# Side-chain swaps in an antibody Fv against acyl carrier protein

Bacterial acyl carrier protein presents a mixed chemical problem. The site is largely helical, with aliphatic side chains lying among aspartates and glutamates, so a binder has to cover nonpolar surface without leaving the neighbouring carboxylates cut off from both water and polar partners.

Target sequence: MFEKIRAIIADKLSVNEDEITMETAFIDDLNADSLDIVELIMALEDELDMEIADEDAEKFVTVGDVVEYIKEHKGE

Starting Fv: VH: QVQLVQSGAEVKKPGASVKVSCKASGYTFASYFLHWVRQAPGQGLEWMGYIFPKTDFTKYNEKFRGKATMTSDTSASTAYMELSSLRSDDTAVYYCARLVFPFGSRAYWGQGTTVTVSS VL: DIVMTQSPSTLSASVGDRVTITCKASQDIHRFLAWYQQKPGKAPKLLISDATTLQSGVPSRFSGSGSGTEFTLTISSLQPDDFATYFCQQNFRLPYTFGQGTKLEIK

Co-folded model of the target and the binder:
Amino acid sequence: MFEKIRAIIADKLSVNEDEITMETAFIDDLNADSLDIVELIMALEDELDMEIADEDAEKFVTVGDVVEYIKEHKGE
Amino acid sequence: QVQLVQSGAEVKKPGASVKVSCKASGYTFASYFLHWVRQAPGQGLEWMGYIFPKTDFTKYNEKFRGKATMTSDTSASTAYMELSSLRSDDTAVYYCARLVFPFGSRAYWGQGTTVTVSS
Amino acid sequence: DIVMTQSPSTLSASVGDRVTITCKASQDIHRFLAWYQQKPGKAPKLLISDATTLQSGVPSRFSGSGSGTEFTLTISSLQPDDFATYFCQQNFRLPYTFGQGTKLEIK
Repeated sequence: MFEKIRAIIADKLSVNEDEITMETAFIDDLNADSLDIVELIMALEDELDMEIADEDAEKFVTVGDVVEYIKEHKGE
Repeated sequence: QVQLVQSGAEVKKPGASVKVSCKASGYTFASYFLHWVRQAPGQGLEWMGYIFPKTDFTKYNEKFRGKATMTSDTSASTAYMELSSLRSDDTAVYYCARLVFPFGSRAYWGQGTTVTVSS
Repeated sequence: DIVMTQSPSTLSASVGDRVTITCKASQDIHRFLAWYQQKPGKAPKLLISDATTLQSGVPSRFSGSGSGTEFTLTISSLQPDDFATYFCQQNFRLPYTFGQGTKLEIK
């Protein structure tokens, strides 16, 4: 799961997968703007075949936040 | 239900410092960015930066780097902003806020803290 | 930094008027724009998010339109409670920036 999410993030934000850890922050570390974040969330929804509520997506600060959310909502 | 309650007005002399507090209630304080915004008298709004309380990550508008220091205490659900080496042009109302995020459609503002710097 | 330019700076209008406030961004911000209302001595109040989304509890006479670089706040029939200063704000890219404000005054 983490590897799949990391690959999506690396592709959408045009960064090296090796740079991405659970602690990596989208804005602070990867310089994501609001369009990057919207497109990333849409890509996650498409690739993982799920819907992510807007109020949940606004809490995604680090890659780890995304991973834990997906685990909670997919691994049920 | 969501509330941001700020500390009271401050009057300071040039060269002093001031620490403004912002106590949050009605939501999970650690899980959301908390922004600081200032408004000089008769002026518009300026974004100063944010803190993410869960990790203490901060991002500053470069204009305020070295002037402002943002911290938080998650056990008290309280954010702080310290302004150092005050000058008369630091006179403003300072707000803490949760601002609109790409998927977050709501905003919440503290009542503002007036900081007056005069000799 | 993304510069947000509002027009007009001051607008005089009467109760019942239709008023329009424009906000221009110095670069494409897509739909990532908010409108605020601010009364003297009070914090800003969010009216519109994502250029067009009306906030809960905001009267339906308020509407937002636009995308890209040009955005409009419209009040269809001005009420006494609407005399205030209005700001746009972009939340597309840090540092977030605000328009200089539009003061709406009683004619």

All structures and binding outcomes here are predictions, with no measurements behind them. Residues are numbered sequentially along each chain, without an antibody numbering scheme. Each design is built from and compared with the baseline, the best design up to that point.

## Design 1: heavy-chain F101T and F103L

Both swaps are in CDR-H3. Heavy-chain F101 rests against target I27, I37 and E58, while heavy-chain F103 covers target V38, I41, D54 and A57. In the double mutant, predicted target binding is greatly diminished, and the starting Fv remains the baseline.

No reliable bound arrangement emerges. Threonine and leucine are both smaller than phenylalanine and probably leave nonpolar surface uncovered, but their separate effects are unknown.

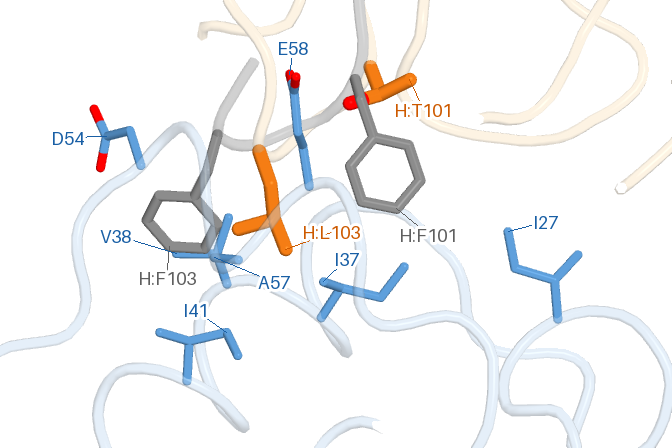
Heavy-chain F101T and F103L overlaid on the baseline pose near target I27, I37, V38 and I41, with old side chains gray, new ones orange and target residues blue. In every panel, a dashed line is a polar contact in that particular model; the text follows the consensus of the predictions, so the two can differ.

## Design 2: heavy-chain F52Y

Heavy-chain F52, in CDR-H2, lies against target V61. The expectation is that F52Y weakens binding sharply, so the swap is dropped.

The variant cannot be placed on the target with confidence. Tyrosine adds only a hydroxyl, which suggests that the tip of this ring has little room or is a costly place to bury a polar group.

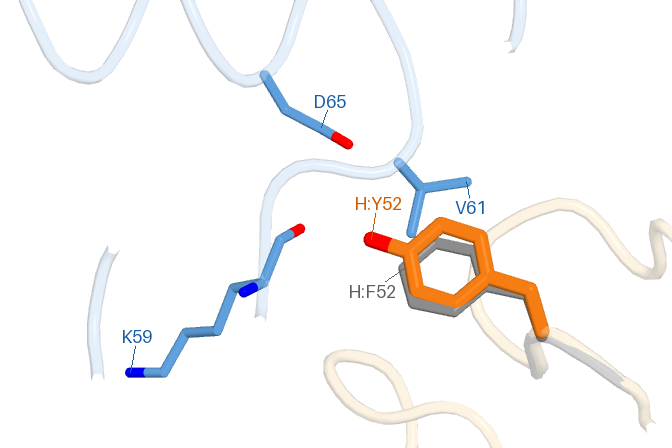
Heavy-chain F52Y on the baseline pose, with target K59, V61 and D65.

## Design 3: heavy-chain F101Q and F103L

The binder is changed by heavy-chain F101Q and F103L, replacing the CDR-H3 rings that together cover target I27, I37, V38, I41 and nearby residues. What follows for predicted binding is severe impairment, and neither swap is kept.

The bound geometry is again uncertain. Glutamine is longer than threonine, but its amide is probably a poor partner for isoleucines. Because F103L is also present in design 1, it could account for much of both losses.

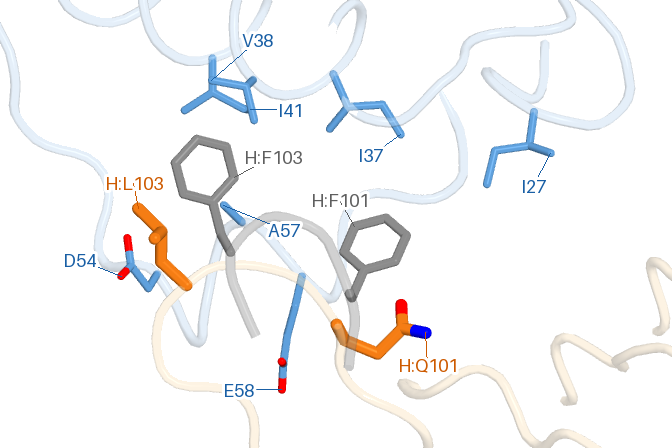
Heavy-chain F101Q and F103L on the baseline pose, beside target I27, I37, V38 and I41.

## Design 4: light-chain R93Y

Light-chain R93, in CDR-L3, forms a salt bridge with target D33. Grafting R93Y onto the baseline greatly loosens its predicted grip on the target, so arginine stays.

There is no dependable pose from which to read new contacts. Tyrosine can donate a hydrogen bond but cannot offset the aspartate's charge, making loss of the ion pair the likely cause.

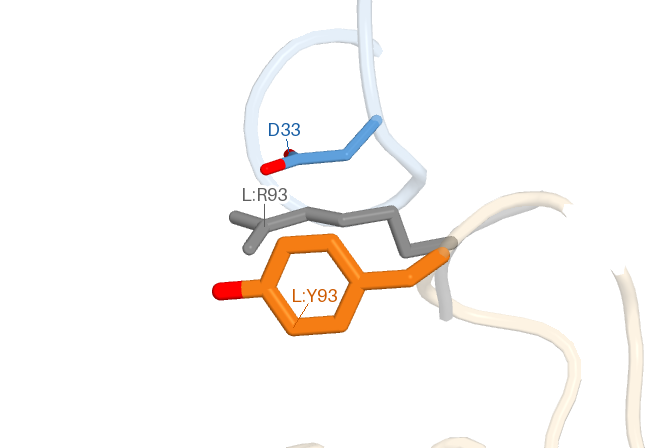
Light-chain R93Y on the baseline pose, next to target D33.

## Design 5: heavy-chain K54S and F103Y

Heavy-chain K54, in CDR-H2, makes a salt bridge with target D65, and heavy-chain F103 sits against target V38, I41, D54 and A57. For target binding, K54S with F103Y is predicted to be unfavorable, and the baseline stands.

The modelled complex is too uncertain to show what the new residues touch. Serine gives up the positive charge, and tyrosine brings a hydroxyl toward a largely nonpolar patch. Either could explain the loss.

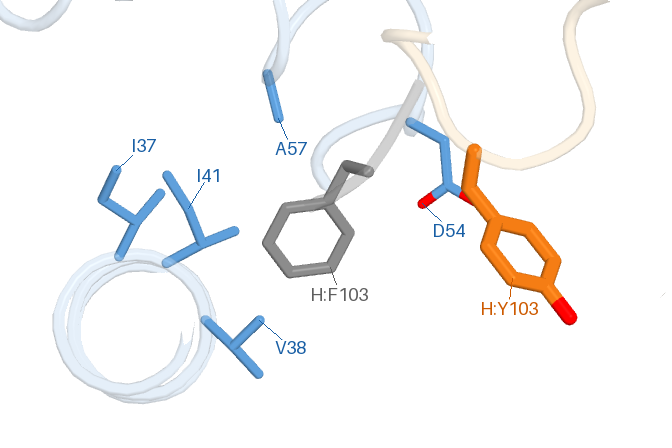
Heavy-chain F103Y on the baseline pose, among target I37, V38, I41, D54 and A57.

## Design 6: heavy-chain Y32R and F101V

Heavy-chain Y32, in CDR-H1, lies along target E58 and K59, while heavy-chain F101 meets target I27, I37 and E58. The Y32R/F101V variant is predicted to bind the target far worse and is set aside.

No trustworthy pose results. Arginine might pair with target E58, but it would also be near the like charge of target K59, and valine lacks the reach of a ring. The two effects cannot be separated here.

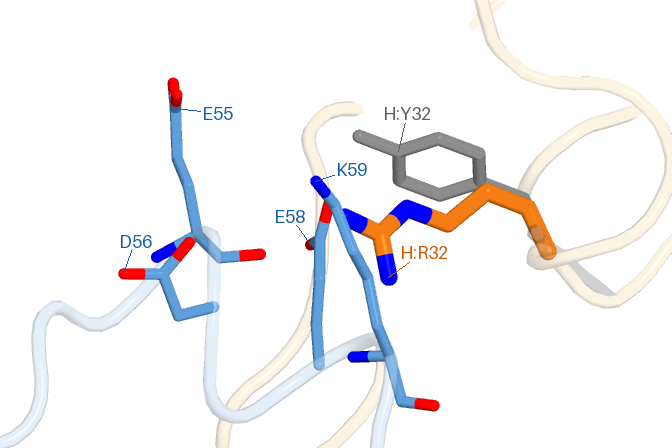
Heavy-chain Y32R on the baseline pose, near target E55, D56, E58 and K59.

## Design 7: light-chain F92L

Light-chain F92, in CDR-L3, touches target D33 and hydrogen-bonds through its backbone to target S34. In the F92L mutant, predicted target binding is enhanced, and this design becomes the baseline.

Leucine preserves those contacts, and heavy-chain F103 now also reaches target E58. Backbone hydrogen bonds need no aromatic ring, and a smaller side chain may let the loops settle better. The unchanged local contacts do not themselves explain the gain.

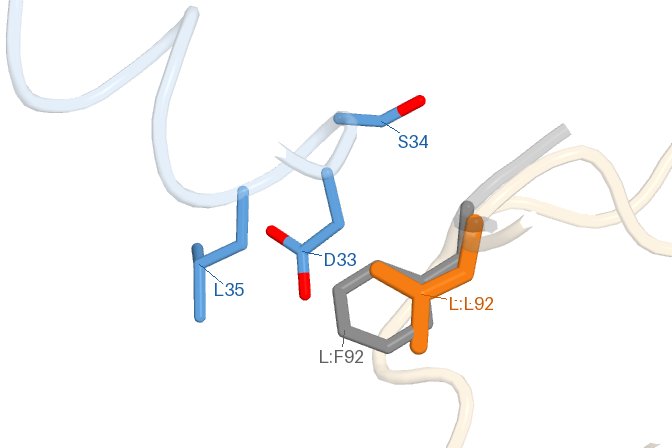
Light-chain F92L with target D33, S34 and L35.

## Design 8: heavy-chain F52Y

Heavy-chain F52, which contacts target V61, is swapped for tyrosine again, now with light-chain L92 present. The prediction is that F52Y weakens binding greatly, and phenylalanine is retained.

This time the contacts can be read. Tyrosine stays on target V61 and hydrogen-bonds to target D65, but the pose shifts and heavy-chain F103 loses target E58. Accommodating the hydroxyl apparently costs more than its hydrogen bond returns.

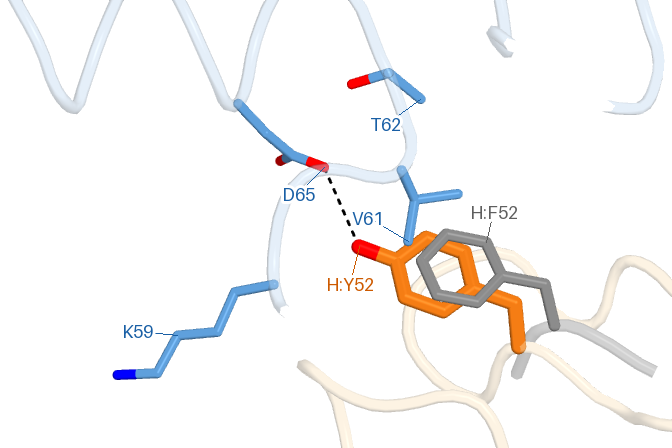
Heavy-chain F52Y with target K59, V61, T62 and D65.

## Design 9: heavy-chain P102Q

Heavy-chain P102 sits between the CDR-H3 phenylalanines, against target S34 and I37. The binder is changed by P102Q. What follows for computed binding is impairment, so the baseline is unchanged.

Glutamine keeps target I37 but not S34. Heavy-chain F33 loses target I27, and heavy-chain F101 loses target I37. Meanwhile heavy-chain R98 gains a salt bridge to target E58, and light-chain L92 reaches target L35. Proline restricts the backbone, and the loop shape it supports may be worth more than these additions.

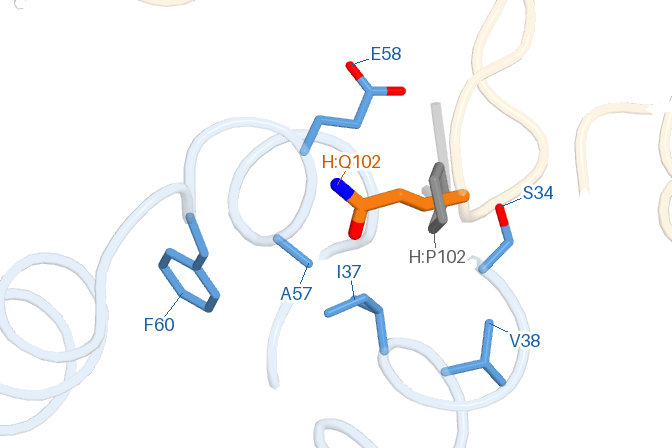
Heavy-chain P102Q near target S34, I37, V38 and E58.

## Design 10: light-chain F32I

Light-chain F32, in CDR-L1, spans target S34, L35 and V38. Putting F32I into the baseline is predicted to loosen its grip severely, and the swap is not carried forward.

The variant has no well-defined position on the target. A flat ring can lie across a helical turn, and the shorter, branched isoleucine probably cannot cover the same surface.

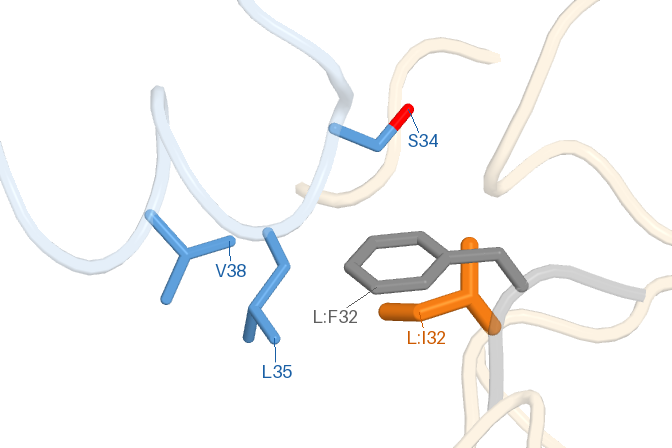
Light-chain F32I with target S34, L35 and V38.

## Design 11: heavy-chain F57I and light-chain L94F

Heavy-chain F57, in CDR-H2, contacts target A25 and D28, while light-chain L94, in CDR-L3, only grazes target I27. Toward the target, F57I with L94F is computed to be favorable, and both swaps enter the baseline.

Heavy-chain I57 retains target D28 alone, and light-chain F94 now rests on target I27. Heavy-chain S31 also picks up target K59. Better coverage of the nonpolar I27 is a plausible reason for the gain, although neither swap is tested alone.

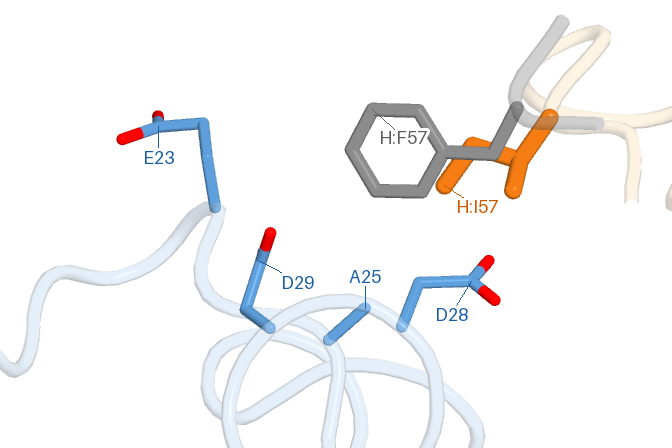
Heavy-chain F57I near target E23, A25, D28 and D29.

## Design 12: heavy-chain P102S

Serine replaces heavy-chain P102, the CDR-H3 residue against target S34 and I37. The P102S variant is expected to bind the target much worse, so proline stays.

Serine touches the same residues, and the losses appear elsewhere. Heavy-chain Y32 loses a hydrogen bond to target E58, heavy-chain F103 leaves that glutamate, and heavy-chain F33 leaves target I27. This again suggests that proline helps position the surrounding interface.

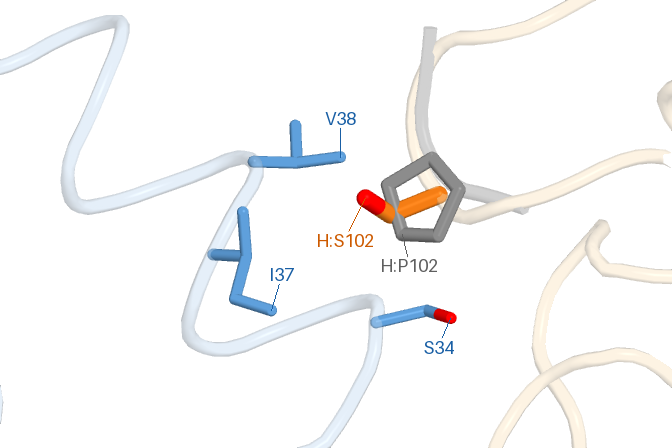
Heavy-chain P102S with target S34, I37 and V38.

## Design 13: heavy-chain F103I

In the current baseline, heavy-chain F103 reaches target I37, V38, I41, D54, A57 and E58. In the F103I mutant, modelled target binding is sharply diminished, and the baseline holds.

Isoleucine keeps only target V38, D54 and A57. Heavy-chain Y32 loses its hydrogen bond to target E58, although heavy-chain K59 gains contact with target I27. Hydrophobicity alone seems insufficient at a position where the ring bridges separate helical stretches.

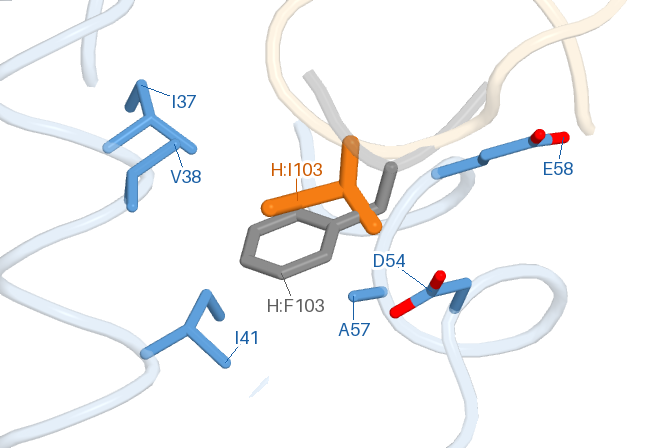
Heavy-chain F103I among target I37, V38, I41, D54, A57 and E58.

## Design 14: heavy-chain P102F

Heavy-chain P102, in contact with target S34 and I37, becomes phenylalanine. The expectation is that P102F weakens binding by a wide margin, and it is discarded.

The ring keeps both contacts and adds target I27, which heavy-chain K59 also reaches. However, heavy-chain F33 loses that isoleucine, and the hydrogen bond from heavy-chain Y32 to target E58 disappears. Glutamine, serine and phenylalanine all fall short, which points to proline's compact shape and constrained backbone as the useful properties.

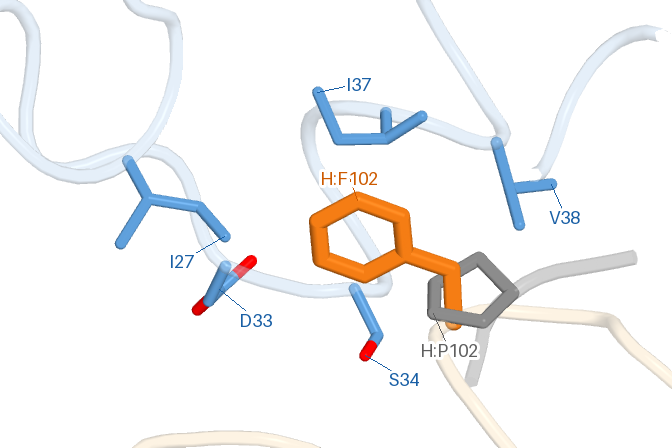
Heavy-chain P102F near target I27, D33, S34, I37 and V38.

## Design 15: heavy-chain F33L

Heavy-chain F33, in CDR-H1, touches target I27 and V61. The binder is changed by F33L. What follows for predicted binding is enhancement, and the swap joins the baseline.

Leucine keeps target V61 and gives up target I27, which heavy-chain K59 now contacts. Heavy-chain Y50 loses its hydrogen bond to target D28. The contacts offer no clear explanation, though a smaller residue may ease crowding now that light-chain F94 also lies on target I27.

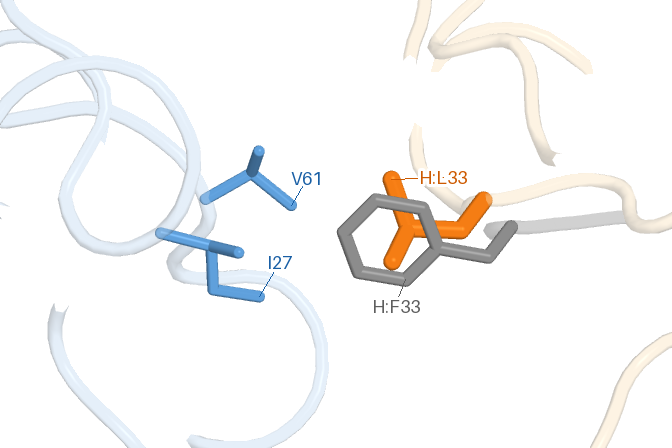
Heavy-chain F33L with target I27 and V61.

## Design 16: heavy-chain Y50D and K54N

In CDR-H2, heavy-chain Y50 now only brushes target I27 and D28, and heavy-chain K54 keeps its salt bridge with target D65. Grafting Y50D and K54N onto the baseline greatly loosens its modelled grip, so neither is adopted.

Neither new residue makes a lasting target contact. Packing is also lost between heavy-chain I57 and target D28, heavy-chain F103 and target E58, and light-chain R93 and target D33, while heavy-chain P102 gains target V38. Both swaps make the binder more negative beside an acidic surface, a likely penalty that cannot be assigned to either alone.

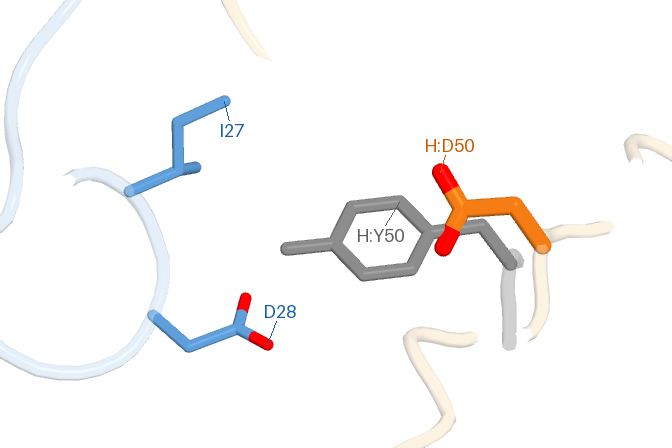
Heavy-chain Y50D with target I27 and D28.

## The resulting Fv

Design 15 is the best overall and is predicted to bind far better than the start. It carries heavy-chain F33L and F57I together with light-chain F92L and L94F.

Final sequence: VH: QVQLVQSGAEVKKPGASVKVSCKASGYTFASYLLHWVRQAPGQGLEWMGYIFPKTDITKYNEKFRGKATMTSDTSASTAYMELSSLRSDDTAVYYCARLVFPFGSRAYWGQGTTVTVSS VL: DIVMTQSPSTLSASVGDRVTITCKASQDIHRFLAWYQQKPGKAPKLLISDATTLQSGVPSRFSGSGSGTEFTLTISSLQPDDFATYFCQQNLRFPYTFGQGTKLEIK

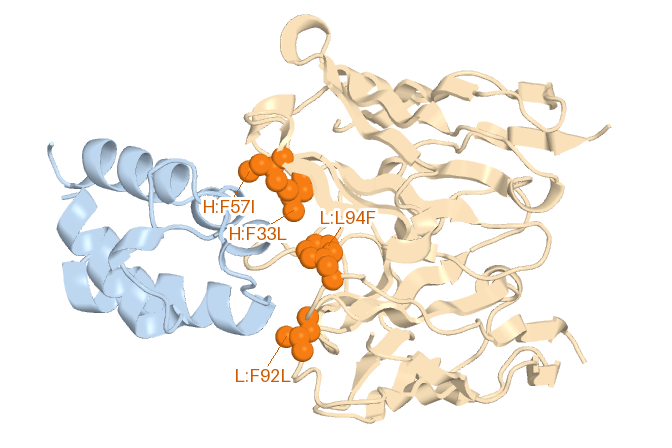
The whole final complex, with the target pale blue, the binder pale orange and side chains that differ from the start shown as orange spheres.

## What this target wants from a binder

The predictions favor broad aromatic side chains over the target's aliphatic patch: heavy-chain F103 on target V38, I41 and A57, and light-chain F32 on target L35 and V38. Heavy-chain F101, on target I27, probably belongs with them, though it is only swapped in combination. Proline is preferred at heavy-chain 102, and phenylalanine over tyrosine at heavy-chain 52, beside target V61.

Around that patch, the predictions favor positive charges facing the carboxylates. The clearest case is light-chain R93 with target D33. Heavy-chain K54 with target D65 has support from paired swaps, and heavy-chain R98 with target E58 appears in the final model but is untested. The backbone of light-chain 91 and 92 holds target S34.

Larger is not always better. Leucine is favored over phenylalanine at light-chain 92 and heavy-chain 33, and heavy-chain I57 is favored in combination with light-chain F94. The predictions argue against shrinking the central rings, replacing the CDR-H3 proline or making the rim more negative, and against accepting a new hydrogen bond at the price of a shifted pose.